Shaping an antibody Fv against a Lar family protein

A surface that mixes hydrophobic side chains with charged ones poses a chemical problem: a binder must cover the former without stripping water from the latter and leaving them unpaired. The target, a Lar family restriction alleviation protein from Alcaligenaceae, presented such a surface, mostly on loops.

Target sequence: MADLKTCPFCGCPAFIIPVARDWWSLRADHHEECIFPEDHRIDVPQTPEQLDLLIRDWNRRATTDNKEQ

Starting Fv: VH: EVQLVESGGGLVQPGGSLRLSCAASGFTFSKAVMHWVRQAPGKGLEWVASIITFNGNAYYADSVKGRFTISADTSKNTAYLQMNSLRAEDTAVYYCARYGLYYSYGYTLTLTYWGQGTLVTVSS VL: DIQMTQSPSSLSASVGDRVTITCRASQDILYWLAWYQQKPGKAPKLLIYSADNLESGVPSRFSGSRSGTDFTLTISSLQPEDFATYYCQQHTIFTPEATFGQGTKVEIK

Modelled complex:
């Protein structure tokens, strides 16, 4: 299972669940001052490629070019 | 109405320093992601730095890491860009911008709000 | 390290022409792409978000589309006020960083 980093804006934990028959949904319990609202979600088609891209993009951080795992 | 007003641009020698300000109004400043984006004369847009206003977390383009510092003062609704060790290639119009929140396939962020820019010229 | 490549870098067109500008992403970015218009001496203005959604107040002659990693901005009937430079940008839906294309300058004949 891939490790999800915390929200890059508020630091809350995040998780990915299957929703409907054919979507992955990234969810997070955002801090009240986060730019994202509490019902924030990012939905992608339920394929291995899209799950990997969602995790990659969620874990990307601009402060370093060398991503540590 | 959202307003972003940049100030502090001017002429500075190579190796010098300059501090830009972005005075903000019309939104909750503590719930913002503020950006500096620059444009050299006749060139395209280049992202410089971003800050999350409520916690101060800052992010930089590789071209400015170690030389520029973005900061925010929520009591003054103002973001800053401290530019040190300036080089000729830093010559540009510097725009302040703020993310807007959009929903389509989920919530997304785009650069909705921009100031008019302030010119920084680095020349002998 | 996603690169956005715009084409063409410039074009000349007449009022009424259909204009097409392309932006190619170096990796799959799904639908996370925005288009901006910038007129000389002015800040950029958001036109389209999430590949094909028009921002409020943008004329309907502007449209966007996606085919894989190729994104297209279309102006169906060019107007004099559309003389500008157009930029694509990958949305930073998860991070503050931004990546802009190099721009396409549209000149009116």
């Amino acid at each position: 299972m891939a490790d999800l980093k915390t929200c890059p804006f508020c630091g809350c934990p995040a998780f990915i669940i299957p929703v409907a028959r054919d979507w992955w949904s990234l969810r997070a319990d955002h801090h009240e001052e986060c730019i994202f609202p509490e019902d924030h979600r990012i939905d992608v088609p339920q394929t291995p490629e899209q799950l990997d891209l969602l995790i990659r993009d969620w874990n990307r951080r601009a402060t370093t070019d060398n991503k540590e795992q | 109405e959202v307003q972003l007003v940049e100030s502090g641009g001017g002429l500075v020698q190579p190796g010098g320093s300059l501090r830009l300000s972005c005075a903000a109004s019309g939104f909750t400043f503590s719930k913002a992601v503020m950006h500096w984006v620059r444009q050299a004369p006749g060139k395209g847009l280049e992202w410089v730095a971003s800050i999350i206003t409520f916690n101060g977390n800052a992010y930089y383009a590789d071209s400015v890491k170690g030389r520029f510092t973005i900061s925010a003062d929520t009591s003054k609704n103002t973001a800053y860009l401290q530019m040190n060790s300036l080089r000729a290639e830093d010559t540009a119009v510097y725009y302040c911008a703020r993310y807007g929140l959009y929903y389509s396939y989920g919530y997304t962020l785009t650069l909705t709000y921009w100031g008019q820019g302030t010119l920084v010229t680095v020349s002998s | 390290d996603i690169q956005m490549t715009q084409s063409p870098s410039s074009l000349s067109a007449s009022v009424g022409d259909r204009v097409t500008i392309t932006c190619r992403a170096s990796q799959d970015i799904l639908y996370w792409l925005a288009w901006y218009q910038q007129k000389p001496g002015k800040a950029p203005k958001l036109l389209i978000y999430s590949a094909d959604n028009l921002e409020s107040g943008v004329p309907s002659r502007f449209s966007g589309s996606r085919s894989g990693t190729d994104f297209t901005l279309t102006i169906s009937s060019l107007q004099p006020e559309d003389f500008a430079t157009y930029y694509c940008q990958q949305h930073t839906i998860f991070t503050p960083e931004a990546t802009f294309g190099q721009g396409t300058k549209v000149e009116i004949k």

None of these binders was made or assayed, and all structures and binding effects were predictions. H: and L: mark heavy- and light-chain residues, numbered sequentially along each chain, while target residues carry no prefix. Each variant was compared with the incumbent, the best design so far.

1. H:L101T and H:L109Y replaced two CDR-H3 leucines in the starting design, which had no reliable pose and hence no assignable contacts. The swaps weakened predicted binding. The variant also lacked a clear pose, leaving the loss unexplained.

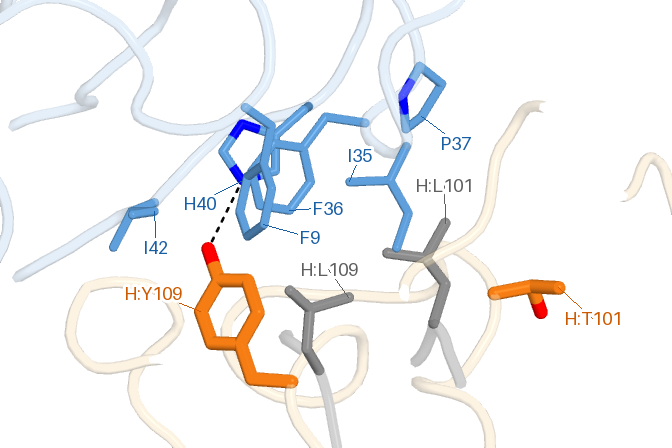
H:L109Y and H:L101T are shown with F9, I35, F36 and P37, with old side chains gray, new ones orange and target residues blue. These views use one predicted model apiece and draw its polar contacts as dashes; the text counts only contacts that most of the models share.

2. H:Y107D and L:Y31G removed tyrosines of unknown contacts from CDR-H3 and CDR-L1. Introduced into the incumbent, they produced a loss in modelled binding. Again, no dependable pose offered a reason.

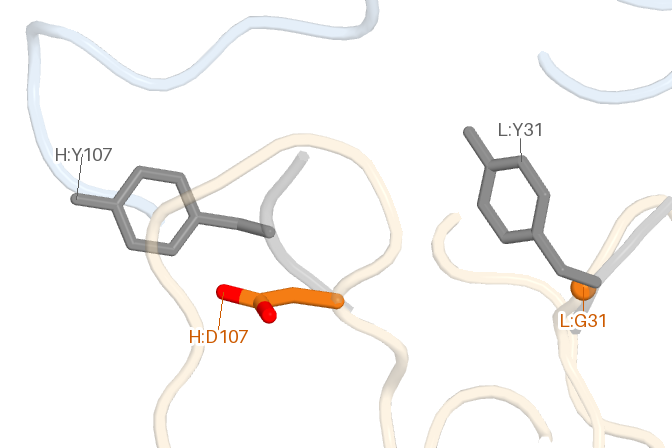
H:Y107D and L:Y31G are superimposed on the earlier side chains, with no target residue near enough to draw.

3. H:I52V shortened a CDR-H2 side chain and L:Y31P put proline into CDR-L1, both at positions without established partners. What they produced was tighter predicted binding, and both were kept. A defined pose emerged, with H:V52 against F9 and L:P31 making no lasting contact. Valine may have fitted the ring better, or proline may have stiffened its loop.

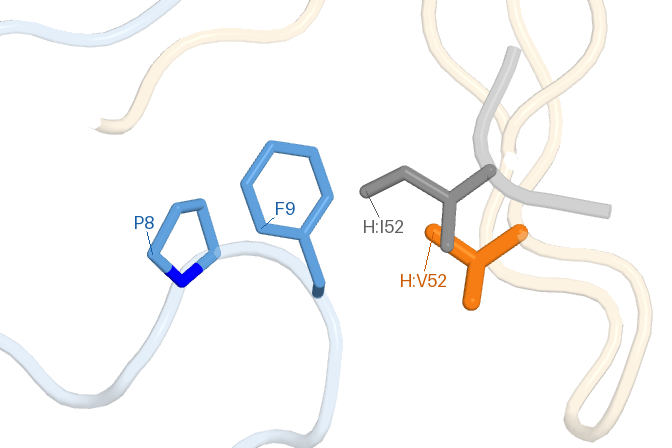
H:I52V is shown with P8 and F9.

4. L:I93N and L:E97Q changed CDR-L3 residues that rested on I42 and A62, respectively. Against the incumbent, the variant was at a predicted disadvantage. Its pose became uncertain, perhaps because an amide suited I42 poorly, although the lost charge could also have mattered.

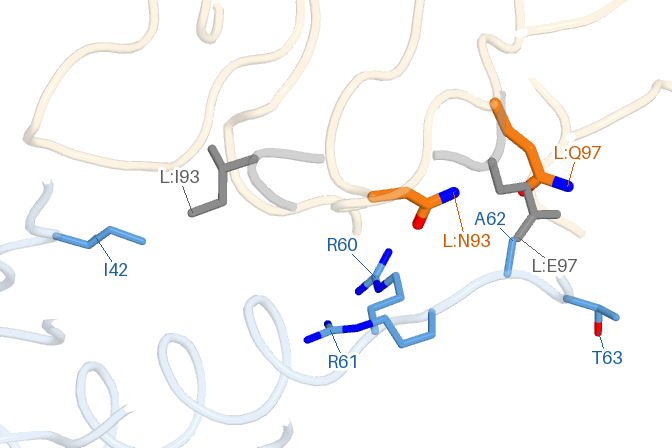
L:E97Q and L:I93N are shown with I42, R60, R61 and A62.

5. H:V52S, H:Y59D, H:Y105K and L:I93V came together. H:V52 had touched F9, H:Y59 had met A62 and hydrogen-bonded to the P8 backbone, and L:I93 had leaned on I42, which H:Y105 grazed. The swaps greatly weakened predicted binding. No reliable pose remained; the loss of so much nonpolar surface was a plausible cause.

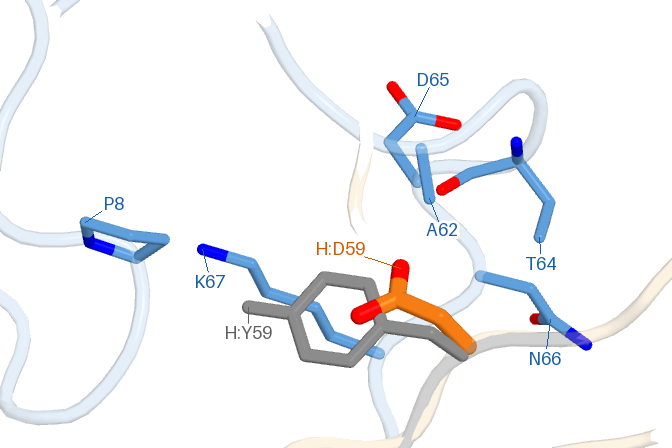
H:Y59D is overlaid on the earlier pose, near P8, A62 and D65.

6. H:F54Y added a hydroxyl to a CDR-H2 ring lying on C10, H31 and E33, while L:T95I changed a CDR-L3 residue brushing R60, R61 and A62. They produced essentially no net change in computed binding, and the incumbent stayed. H:Y54 lost H31, L:I95 settled against R60 and R61, and H:Y107 gained a hydrogen bond to D39. Gains and losses may have cancelled.

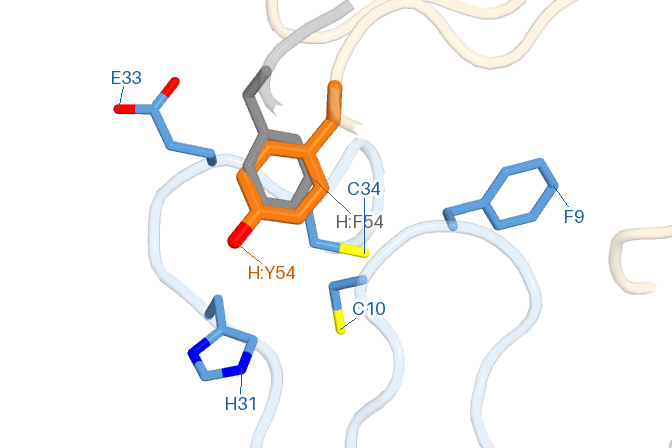
H:F54Y is shown with C10, H31 and E33.

7. H:G106N and H:Y107F altered a CDR-H3 glycine with no steady partner and a tyrosine covering F36, P37 and H40. The result was tighter predicted binding, and both were retained. H:N106 met I42 and hydrogen-bonded to the D43 backbone, while H:F107 kept P37 and H40. Elsewhere H:Y99 gained I35, though the light chain released L53 and F36. The new backbone bond probably contributed.

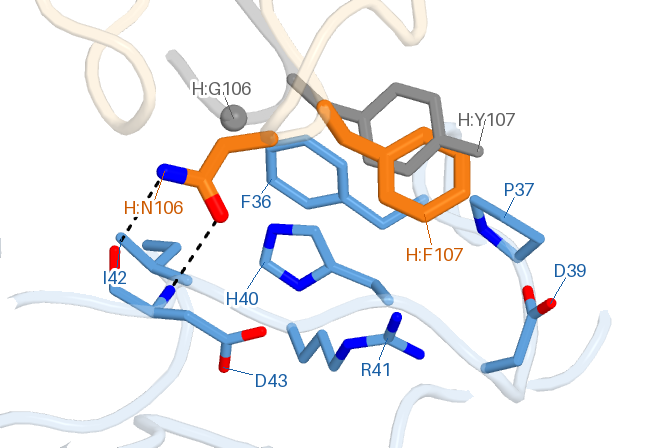
H:Y107F and H:G106N are shown with P37, H40, I42 and D43.

8. H:S30Y, H:F54N, H:N55T and L:T92K followed. H:S30 and H:N55 had hydrogen-bonded to E33 and the F9 backbone, respectively; H:F54 had covered C10, H31 and E33; and L:T92 had skimmed R60. The predicted advantage lay heavily with the incumbent. The variant could not be placed reliably, perhaps because a ring and two hydrogen-bonding groups changed at once.

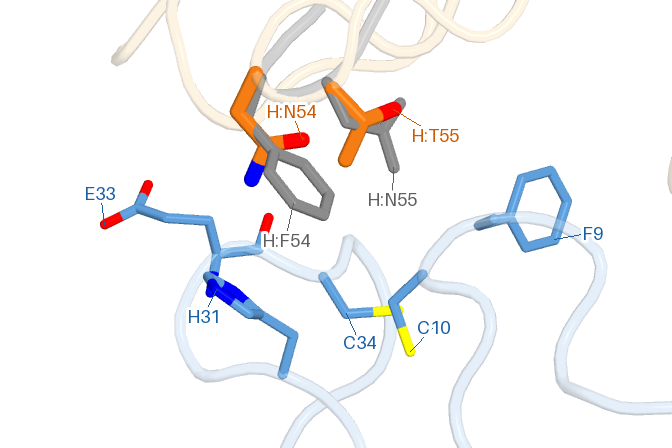
H:F54N and H:N55T are overlaid on the earlier pose, near F9, C10, H31 and E33.

9. H:N57M, H:Y102H, L:I93S and L:T95V replaced residues that, in order, grazed F9, had no steady partner, touched I42 and touched R61. Together they improved predicted binding and were carried forward. L:V95 spanned R60, R61 and A62, and L:F94 regained F36. H:M57 only brushed P8 and F9, L:S93 brushed D57 and R60, and H:H102 stayed free. Better seating of CDR-L3 seemed likely, though no swap was isolated.

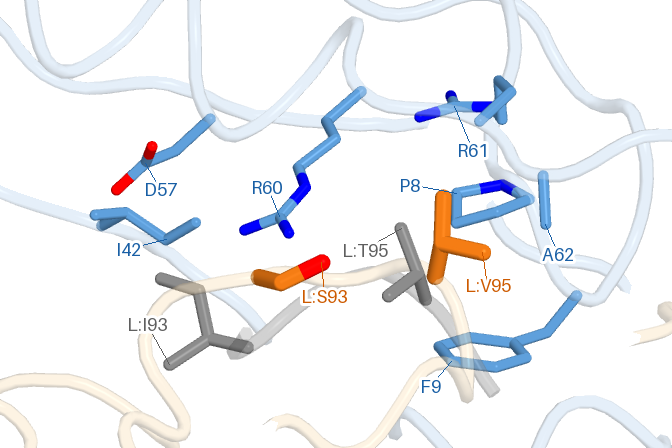
L:T95V and L:I93S are shown with I42, D57, R60, R61 and A62.

10. H:Y105S removed a CDR-H3 ring from W23 and D43, and L:W32N removed a CDR-L1 ring from I42. Introduced into the incumbent, they produced a large gain in modelled binding, and both stayed. Neither new residue held a steady contact, and H:Y99 lost F9. The contacts did not explain the gain, although the bulky rings might have hindered the surrounding fit.

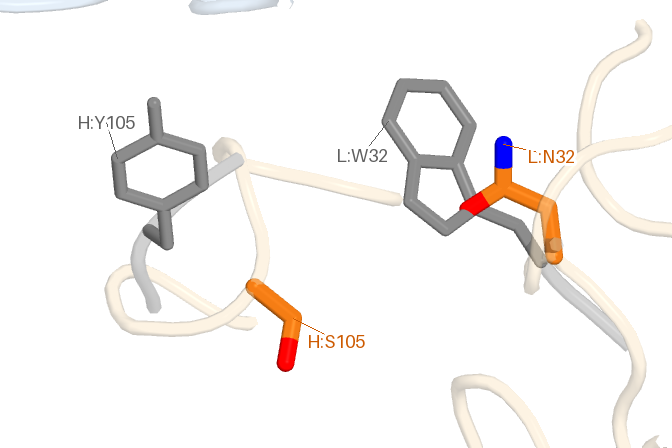
H:Y105S and L:W32N are superimposed on the earlier side chains, with no target residue within drawing range.

11. H:S30E and H:K31Y changed two CDR-H1 partners of E33, the first hydrogen-bonded to it and the second lying against it. What they produced was much weaker predicted binding. The pose lost definition. Adding an acid and removing a base beside a target glutamate plausibly created repulsion.

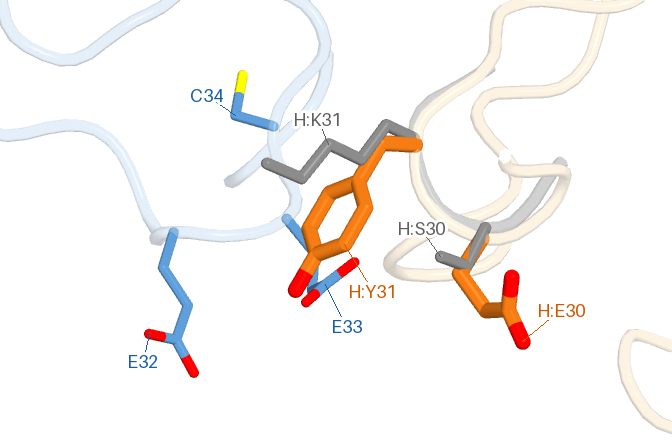
H:K31Y and H:S30E are overlaid on the earlier pose, near E32, E33 and C34.

12. H:Y99T shrank a CDR-H3 residue on I35, and L:S93N enlarged one that grazed R60. Computed binding strongly favored the incumbent. H:T99 still reached I35, L:N93 skimmed F9, F36 and I42, and L:L30 gained D57. However, H:S30 lost its bond to E33, H:L109 lost I35 and L:F94 lost F9, suggesting that either swap could have unsettled the wider interface.

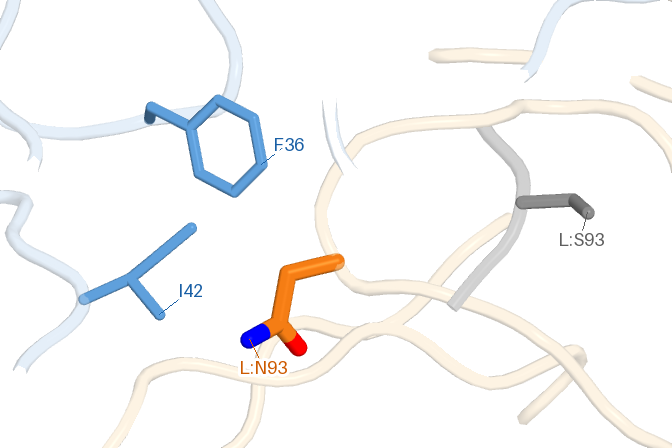
L:S93N is shown with F36 and I42, with the earlier binder laid onto the variant's pose.

13. H:A58K changed a CDR-H2 residue without a regular partner, and H:Y103V removed a CDR-H3 ring from P37. The pair had little effect on predicted binding and was not kept. H:K58 just reached D65, H:V103 made no lasting contact, and H:F54 gained C34. The ring's contact was apparently dispensable or compensated.

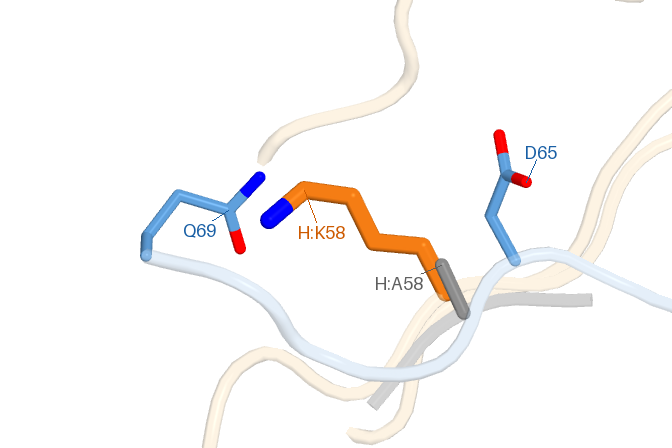
H:A58K is shown with D65 and Q69.

14. H:Y103V recurred, now with H:F107E. Both old rings had touched P37, and H:F107 had also covered D39, H40 and R41. The swaps produced a loss in expected binding. H:V103 again lay free, while H:E107 kept H40 but sat near the like-charged D39, and several contacts elsewhere shifted. Since H:Y103V had been tolerated in the previous variant, the glutamate was the likelier cause.

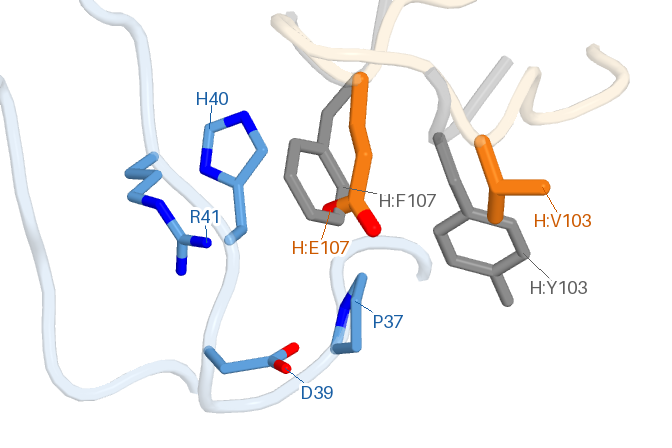
H:F107E and H:Y103V are shown with P37, D39, H40 and R41.

15. H:L109E replaced a leucine nestled against F9, I35 and F36, and L:L30Q replaced one on L53. What followed was far weaker predicted binding. No trustworthy pose survived. Burying a carboxylate among three hydrophobic side chains was probably costly, though the glutamine may have shared the blame.

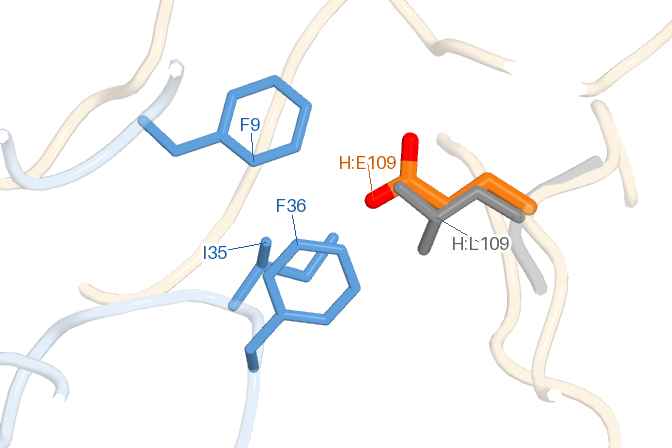
H:L109E is overlaid on the earlier pose, near F9, I35 and F36.

16. H:Y59G and H:N106K replaced residues hydrogen-bonded to the backbone at P8 and D43, respectively; H:N106 had also touched I42. In predicted binding, the incumbent held a large advantage. H:G59 had no steady contact and H:K106 only grazed R41 and D43. Among other shifts, L:Q27 lost its bond to R56. Losing both backbone anchors was the likely reason.

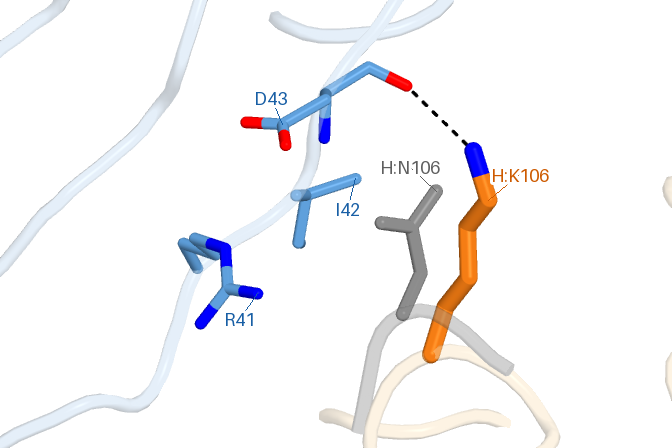
H:N106K is shown with R41, I42 and D43.

The best design was variant 10, carrying H:I52V, H:N57M, H:Y102H, H:Y105S, H:G106N, H:Y107F, L:Y31P, L:W32N, L:I93S and L:T95V. It had a confidently modelled interface and was predicted to bind far better than the start.

Final Fv: VH: EVQLVESGGGLVQPGGSLRLSCAASGFTFSKAVMHWVRQAPGKGLEWVASIVTFNGMAYYADSVKGRFTISADTSKNTAYLQMNSLRAEDTAVYYCARYGLHYSSNFTLTLTYWGQGTLVTVSS VL: DIQMTQSPSSLSASVGDRVTITCRASQDILPNLAWYQQKPGKAPKLLIYSADNLESGVPSRFSGSRSGTDFTLTISSLQPEDFATYYCQQHTSFVPEATFGQGTKVEIK

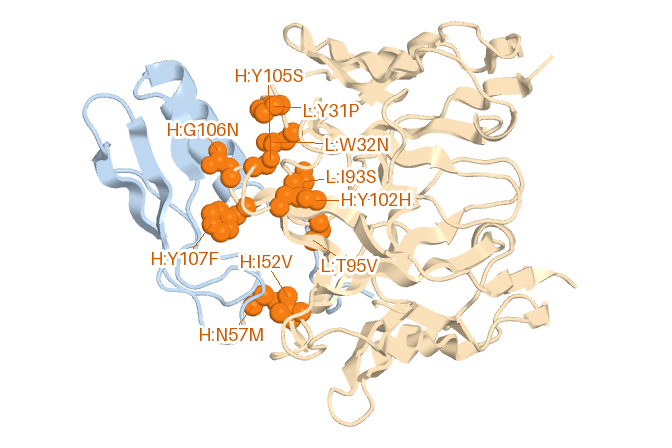
The final complex shows the target in pale blue, the binder in pale orange and the side chains changed from the start as orange spheres.

For this target, the predictions favored a hydrophobic center over F9, I35, F36 and P37, built from aliphatic side chains at H:V33, H:V52, H:L101 and H:L109 and rings at H:Y99, H:F107 and L:F94. Around it they favored an aromatic residue at H:54 and hydrogen bonds to the target backbone from H:N55, H:Y59 and H:N106. At the charged rim, H:S30 bonded to E33, L:Q27 bonded to R56 and R60, and L:D1 formed a salt bridge with R60.

The predictions disfavored acids near E33 or D39, charge in the hydrophobic center, and removal of the backbone anchors. They also preferred small polar residues to large rings at H:105 and L:32, so more contact was not always better. Because the swaps always came in groups, each preference at a single position remained an inference.